Side-chain replacements in a minibinder against a bacterial TetR-type protein

Target, an HTH TetR-type domain-containing protein: MDRRQQKTRTAIFSAFTSLLAEKSYSKITVQEIIDAANVGRTTFYAHFETKDDLLKELCEELFGHIIGSAMDCTHTHGLYSDGSAPESVFCHLLQHLQENDKNIIALLSCESSEMFLRFFKDSLNELVRSQFINQNRKANTDIPEDFLINHISGSFVEMALWWIKGHRKQTPEDLDRYFRAVIEPII

Starting binder, 67 residues: SRRERREVIQRIQQLLGRIARLAFGSGGRYYRRIFALMRAMAKATDEQLEELEAIARELLREVEEEQ

Predicted starting complex, target first:
């Protein structure tokens, strides 16, 4: 993708994110998006077939960034402390959510938050699945893997919402410890 | 061996993390490809993992060239 196309798509993403913070997804029109992004209708449709395609790609970028960045070993805190347990991917994810002053917290709290939570959970399913392929599981092997992945991801989403509603008072490290204590017995 | 398989998976995950960090704000379809690679790893044979690592390295080069 060339640089001009990237700038156009980024402008559309920014405009759409701003509109999503203001009103429900179902009430946002393509006309409002192209006006806010300062692009033409033909240009919009060259990049996105529908508003739903735009939503899907925006969510992939926002949640893919957080999920993918949590897998990056260069973000570890373990370099400062010998006495702590190694930080999990979940701890890194919570650190990004705490430090992220972008629109992701706003989208998870906005009027249309249920659809963003669905995308967040779907992205977490992939992250959790990737962690199972790296770990020796010792818990109850009677439970199907897909059941456990779905349960762990849903539990994480509910914890994140509880934390955001509670004004993020707990540290990511404490939340990771709490989450691990609840989840480890079943994996 | 299981150790060697785990090491290949970890390398791919590190590559994906770097791609995700570098690609933010590009407006490209890098995140769709990241998720596709994550899904493919879950079903991959050892031979397929080597192919997936090569694909991830090429994707990283692609993202770096756009910087």
């Amino acid at each position: 993708m060339d640089r001009r196309q990237q700038k156009t798509r980024t402008a559309i993403f920014s405009a759409f994110t701003s509109l999503l913070a203001e009103k429900s997804y179902s009430k946002i029109t393509v006309q409002e998006i192209i006006d806010a992004a300062n692009v033409g209708r033909t240009t919009f449709y060259a990049h996105f077939e529908t508003k739903d395609d735009l939503l899907k790609e925006l969510c992939e970028e926002l949640f893919g960034h957080i999920i993918g960045s949590a897998m990056d070993c260069t973000h570890t805190h373990g370099l400062y402390s010998d006495g702590s347990a190694p930080e999990s991917v979940f701890c890194h994810l919570l650190q990004h959510l705490q430090e992220n002053d972008k629109n992701i917290i706003a989208l998870l709290s906005c009027e249309s938050s249920e659809m963003f939570l669905r995308f967040f959970k779907d992205s977490l399913n992939e992250l959790v699945r990737s962690q199972f392929i790296n770990q020796n599981r010792k818990a109850n092997t009677d439970i199907p893997e897909d059941f456990l992945i779905n349960h762990i991801s849903g539990s994480f989403v509910e914890m994140a919402l509880w934390w955001i509603k509670g004004h993020r008072k707990q540290t990511p490290e404490d939340l990771d410890r709490y989450f691990r204590a609840v989840i480890e017995p079943i994996i | 061996s299981r150790r060697e398989r785990r090491e290949v998976i970890q390398r791919i995950q590190q590559l994906l993390g770097r791609i995700a960090r570098l690609a933010f704000g590009s407006g490209g379809r890098y995140y769709r490809r990241i998720f596709a690679l994550m899904r493919a790893m879950a079903k991959a044979t050892d031979e397929q993992l080597e192919e997936l690592e090569a694909i991830a390295r090429e994707l990283l080069r692609e993202v770096e060239e756009e910087q």

The site centers on the target's helical stretch from Glu57 to Met71, flanked by Gln6 to Thr10 and Ser123 to Asn134. The binder meets it mainly through helix 1, helix 2 and the loop between them. All structures and outcomes come from prediction, and no binding was measured. Each round modifies the baseline, the best design up to that point.

Round 1. With G28Q+F35Y in place, predicted binding is much weaker than for the baseline. Binder Gly28 originally grazes target Met1, while Phe35 rests against target Gly64, Ser123 and Glu126. Both replacements add polar bulk, but the variant cannot be placed reliably, so its contacts are unknown.

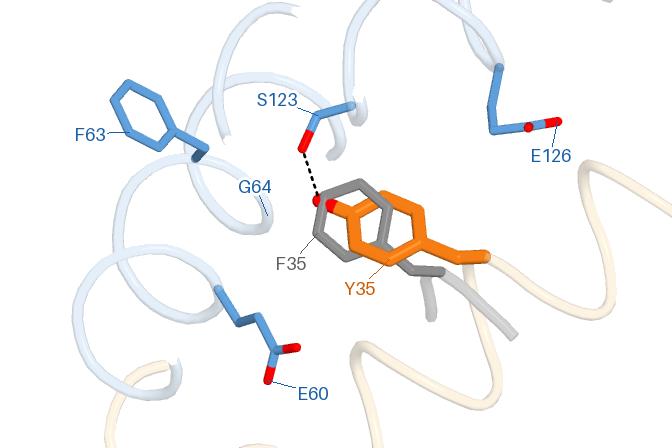
F35Y near target Gly64, Ser123 and Glu126, with the old side chain gray, the new one orange and target residues blue. Each close-up shows one of several predicted models, with close polar atoms joined by dashes; the text follows the consensus of the predictions, so the two can differ.

Round 2. The predicted effect of Q13F+A20I on binding is strongly negative. Binder Gln13 hydrogen-bonds to target Asn134 and the Ser130 backbone, which phenylalanine's side chain cannot do. Binder Ala20 lies against target Gly68, where branched isoleucine may not fit. No dependable complex emerges, and either replacement could be responsible.

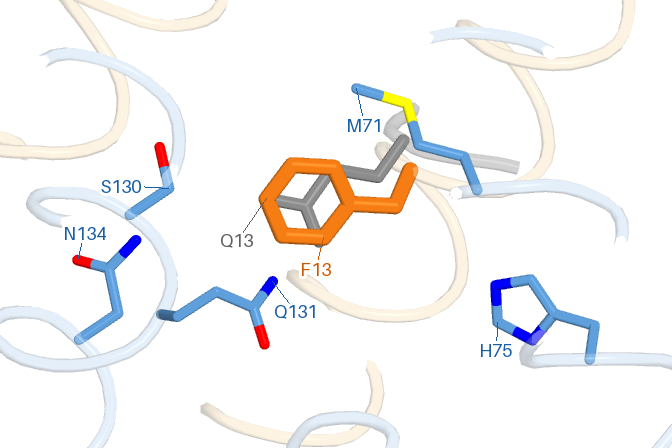
Q13F with target Met71, Ser130 and Asn134.

Round 3. For F35Y+M41S, the computed change in binding is a large decrease, with the binder's placement uncertain. Binder Met41 only brushes target Ile133, though serine could weaken helix 2. Tyrosine recurs from round 1, suggesting that its hydroxyl is poorly accommodated near target Gly64, but neither round isolates it.

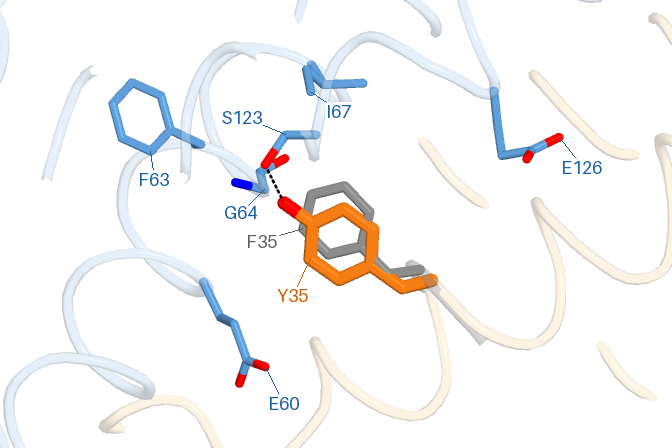
F35Y with target Phe63, Gly64, Ser123 and Glu126.

Round 4. With G28Q alone, modelled binding is much weaker than for the baseline, and no reliable arrangement is found. This replacement therefore suffices for a loss like that of round 1. Despite glycine's marginal contact, a long, flexible side chain at the start of binder helix 2 may crowd the target or disturb the turn.

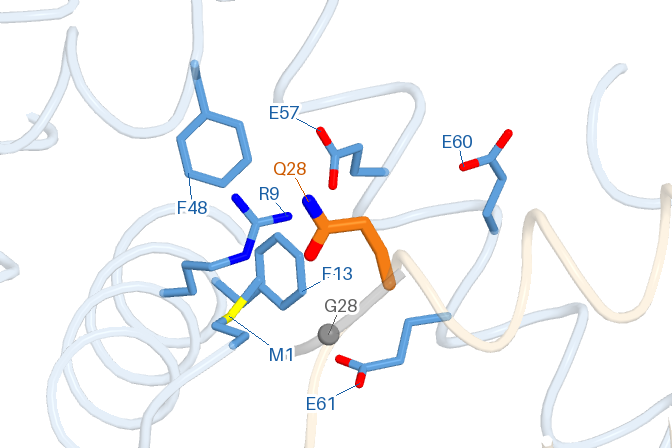
G28Q laid onto the earlier design's pose, near target Met1, Glu57 and Glu61.

Round 5. Y31F+F35L has a strongly negative effect on predicted binding. In the baseline, binder Tyr31 covers target Glu60, Glu61, Gly64 and His65, and Phe35 shares Gly64. Glycine leaves a flat patch on a helix that plausibly suits these rings. The variant, lacking one hydroxyl and one ring, has no trustworthy docking position, and the two losses cannot be separated.

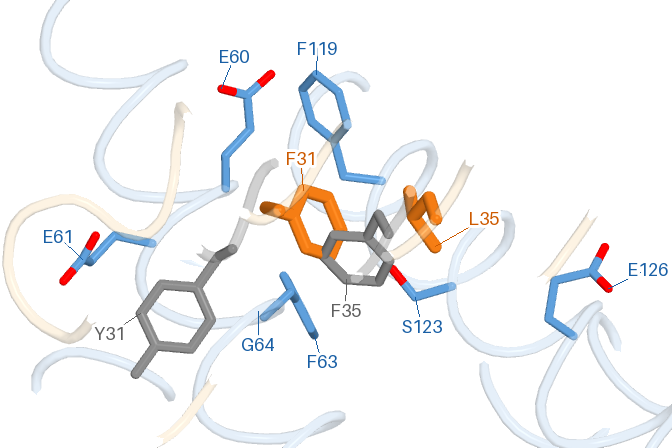
Y31F+F35L with target Glu60, Glu61, Gly64 and Glu126.

Round 6. The computed change for G17M+G27F is a large decrease in binding. Binder Gly17 skims target Gly68, Ser69 and Asp72, and the backbone of loop residue Gly27 hydrogen-bonds to target Arg9. Large side chains could obstruct this close approach or restrict the loop, although the complex is too uncertain to tell.

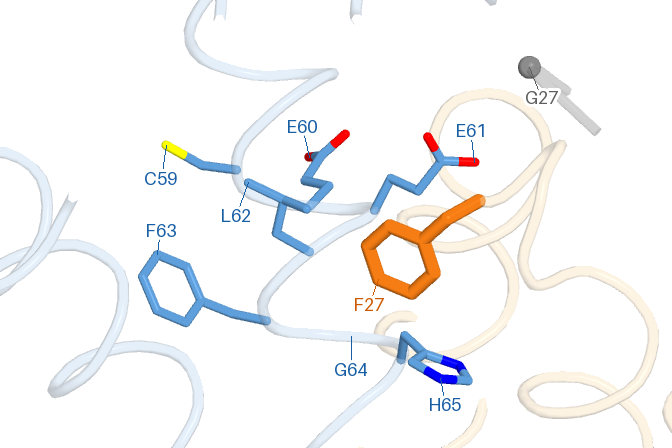
G27F laid onto the earlier design's pose, near target Glu60, Glu61 and His65.

Round 7. With Y31R in place, predicted binding is much weaker than for the baseline, and the binder has no well-defined placement. Arginine might seem suited to target Glu60 and Glu61. The result suggests instead that the broad ring of Tyr31, lying over target Gly64 and His65, matters more than complementary charge.

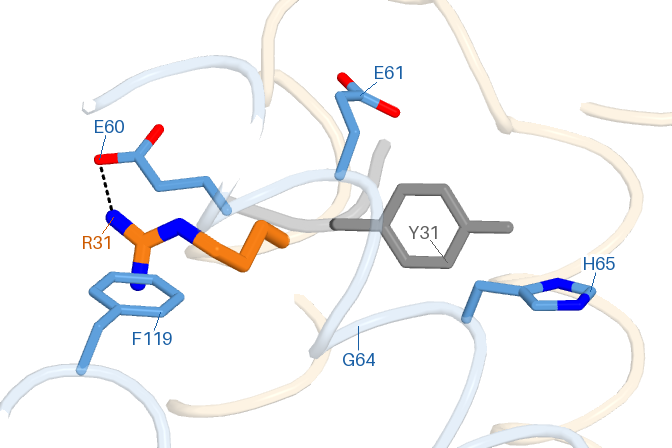
Y31R with target Glu60, Glu61, Gly64 and His65.

Round 8. The effect of S26L+E66A on predicted binding is positive. Leu26, like the serine before it, makes only glancing contacts, and Ala66 gives up glutamate's hydrogen bond to target Gln6. The binder loop's backbone hydrogen bonds shift: Gly25 releases target Thr10, Gly27 switches from Arg9 to Glu61, and Gly28 engages Glu57. Binder Phe24 also reaches target Leu62. A better-seated loop may explain the gain, and both replacements enter the baseline.

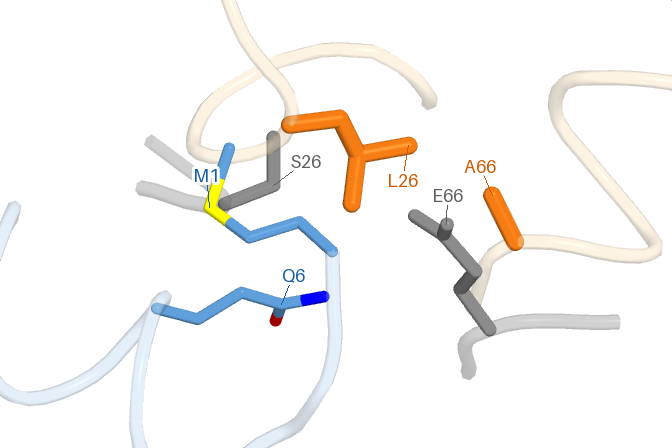
S26L+E66A with target Met1 and Gln6.

Round 9. For G28P, the modelled change in binding is an increase. Proline trades glycine's backbone hydrogen bond to target Glu57 for contact with Glu57 and Glu60. Binder Phe24 gains target Phe13 and Lys102, and Leu26 settles against target Gln6, although binder Gln13, Tyr31 and Arg32 each give up an interaction. Unlike the glutamine tried on the starting design, proline is compact and rigid, and probably steadies the first turn of helix 2. It is carried forward.

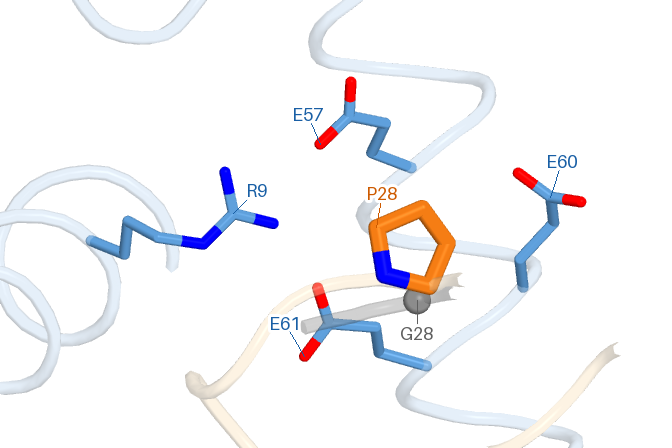
G28P with target Arg9, Glu57, Glu60 and Glu61.

Round 10. With R18P in place, predicted binding is weaker than for the baseline. Both residues merely graze target Asp72, but binder Arg21 loses its contact there. This proline falls within helix 1, where its inability to donate a backbone hydrogen bond probably distorts the helix.

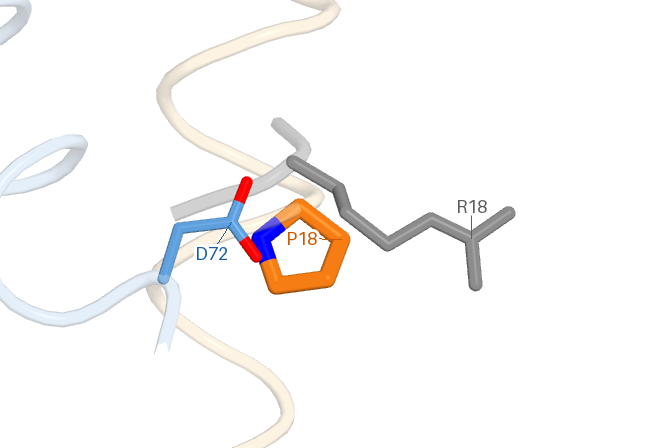
R18P with target Asp72.

Round 11. F24L+F35D has a negative effect on computed binding. Binder Phe24 spans target Phe13, Glu61, Leu62, His65 and Lys102, whereas leucine retains only His65. Asp35 abandons the phenylalanine's contacts with target Gly64, Ile67 and Ser123, and brings a negative charge near Glu126. Both replacements shrink the interface, so either may contribute.

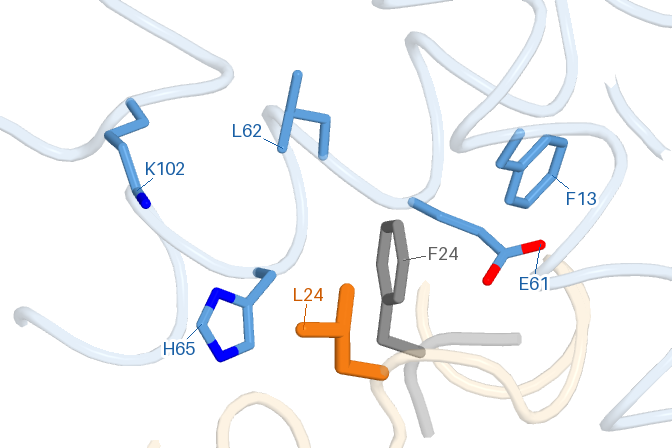
F24L with target Phe13, Glu61, Leu62, His65 and Lys102.

Round 12. The predicted change for Q14L+L16A is a large decrease in binding. Leu14 makes firmer contact with target Asp72 than glutamine does, but Ala16 scarcely reaches target Met71, which Leu16 covers in the baseline. Binder Gln13 also loses Met71, and Phe24 loses target Lys102. Reduced nonpolar cover of Met71 is a plausible cause, as is placing leucine against a charged residue.

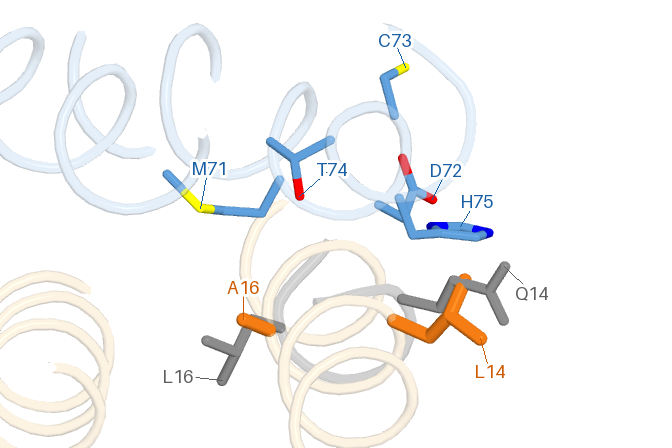
Q14L+L16A with target Met71, Asp72 and Thr74.

Round 13. With A42M in place, modelled binding is about the same as for the baseline. Methionine lies against target Arg129, which alanine only brushes, while binder Arg21 loses target Asp72. Extra contact at this edge appears to offer little net benefit, and Ala42 stays.

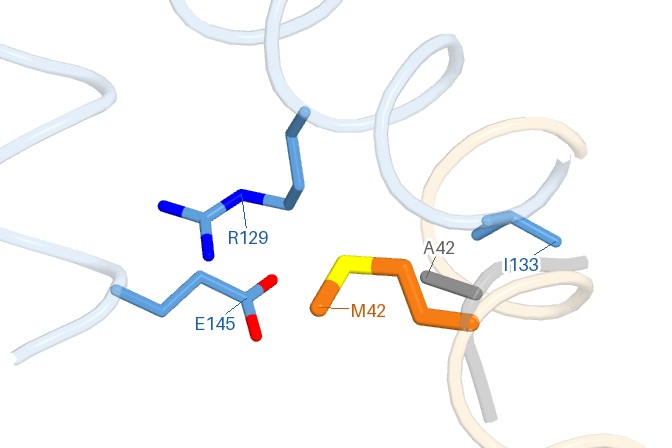
A42M with target Arg129, Ile133 and Glu145.

Round 14. The predicted effect of R18E+I34M on binding is positive. Binder Ile34 has no consistent target contact, whereas the longer, unbranched methionine reaches target Gly64 and Gly68. Glu18 makes no lasting contact, but unlike proline it suits a helix. Binder Ala20 and Phe24 add contacts with target His65 and Thr10, respectively. Filling the space over the glycines is the likelier explanation, though neither replacement is tested alone. Both join the baseline.

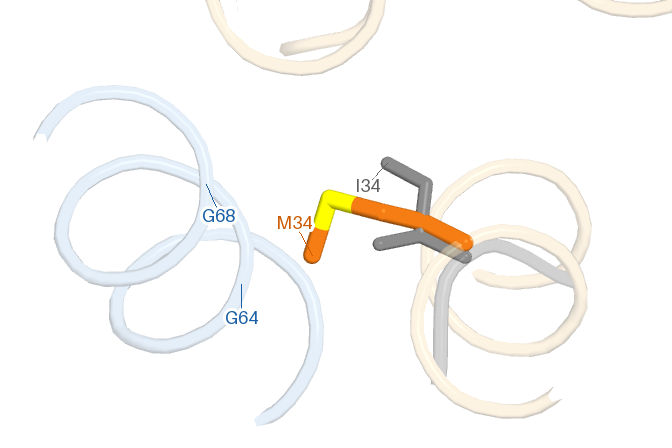
I34M with target Gly64 and Gly68.

Round 15. For G17A+R39V, the computed change in binding is a large decrease. Ala17 presses against target Asp72, where glycine leaves clearance. Val39 still touches target Glu126 but cannot form arginine's salt bridge. Binder Phe24 also loses target Gln6, Thr10 and Lys102. Crowding at position 17 would fit round 6 too, but the lost charge pair could equally be responsible.

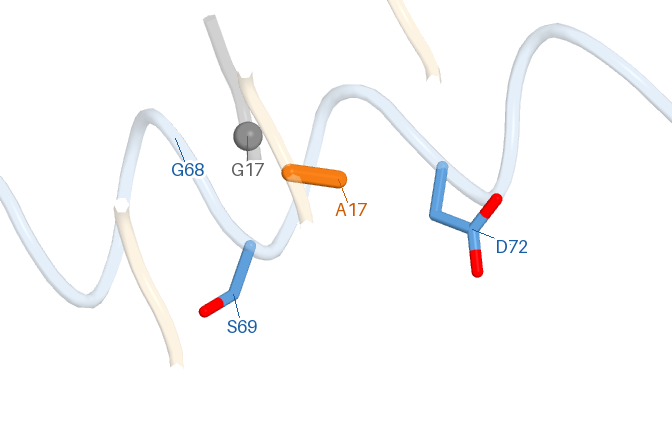
G17A with target Gly68, Ser69 and Asp72.

Round 16. With L16K in place, predicted binding is weaker than for the baseline. Both side chains only lightly contact target Gly68 and Met71, so direct contacts do not explain the result. Binder Phe35 loses target Ser123 and Met38 loses target Leu127, suggesting that leucine helps position helix 2, a role that alanine in round 12 might also fill poorly.

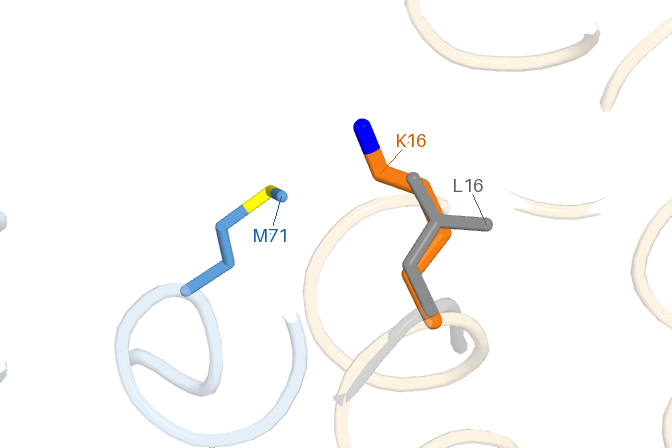
L16K with target Met71.

The best design is that of round 14, carrying R18E+S26L+G28P+I34M+E66A. Its interface is modelled with confidence, and its predicted binding is much stronger than that of the starting binder.

Final sequence: SRRERREVIQRIQQLLGEIARLAFGLGPRYYRRMFALMRAMAKATDEQLEELEAIARELLREVEEAQ

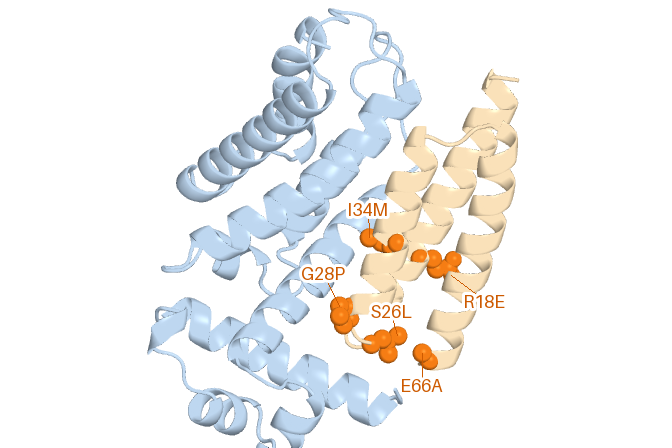
The final complex, with the target pale blue, the binder pale orange and side chains that differ from the start as orange spheres.

The predictions favor broad, largely nonpolar cover of the target's central helix. Binder Tyr31 and Phe35 supply rings around target Gly64, Met34 extends over Gly64 and Gly68, and Phe24 reaches between target Phe13, Leu62 and His65. Binder Gln13 and Met38 cover target Met71, with nonpolar Leu16 alongside. The loop is favored with Leu26, with Gly25 and Gly27 hydrogen-bonding through their backbones to target Glu61, and with rigid Pro28 starting the next helix. Binder Arg32 and Arg39 provide positive partners for target Glu60 and Glu126.

Single replacements argue against glutamine at binder position 28, arginine at 31, proline at 18 and lysine at 16. Paired replacements suggest, less firmly, avoiding added bulk at 17, 20 and 27, the loss of either phenylalanine at 24 or 35, and removal of the positive charge at 39.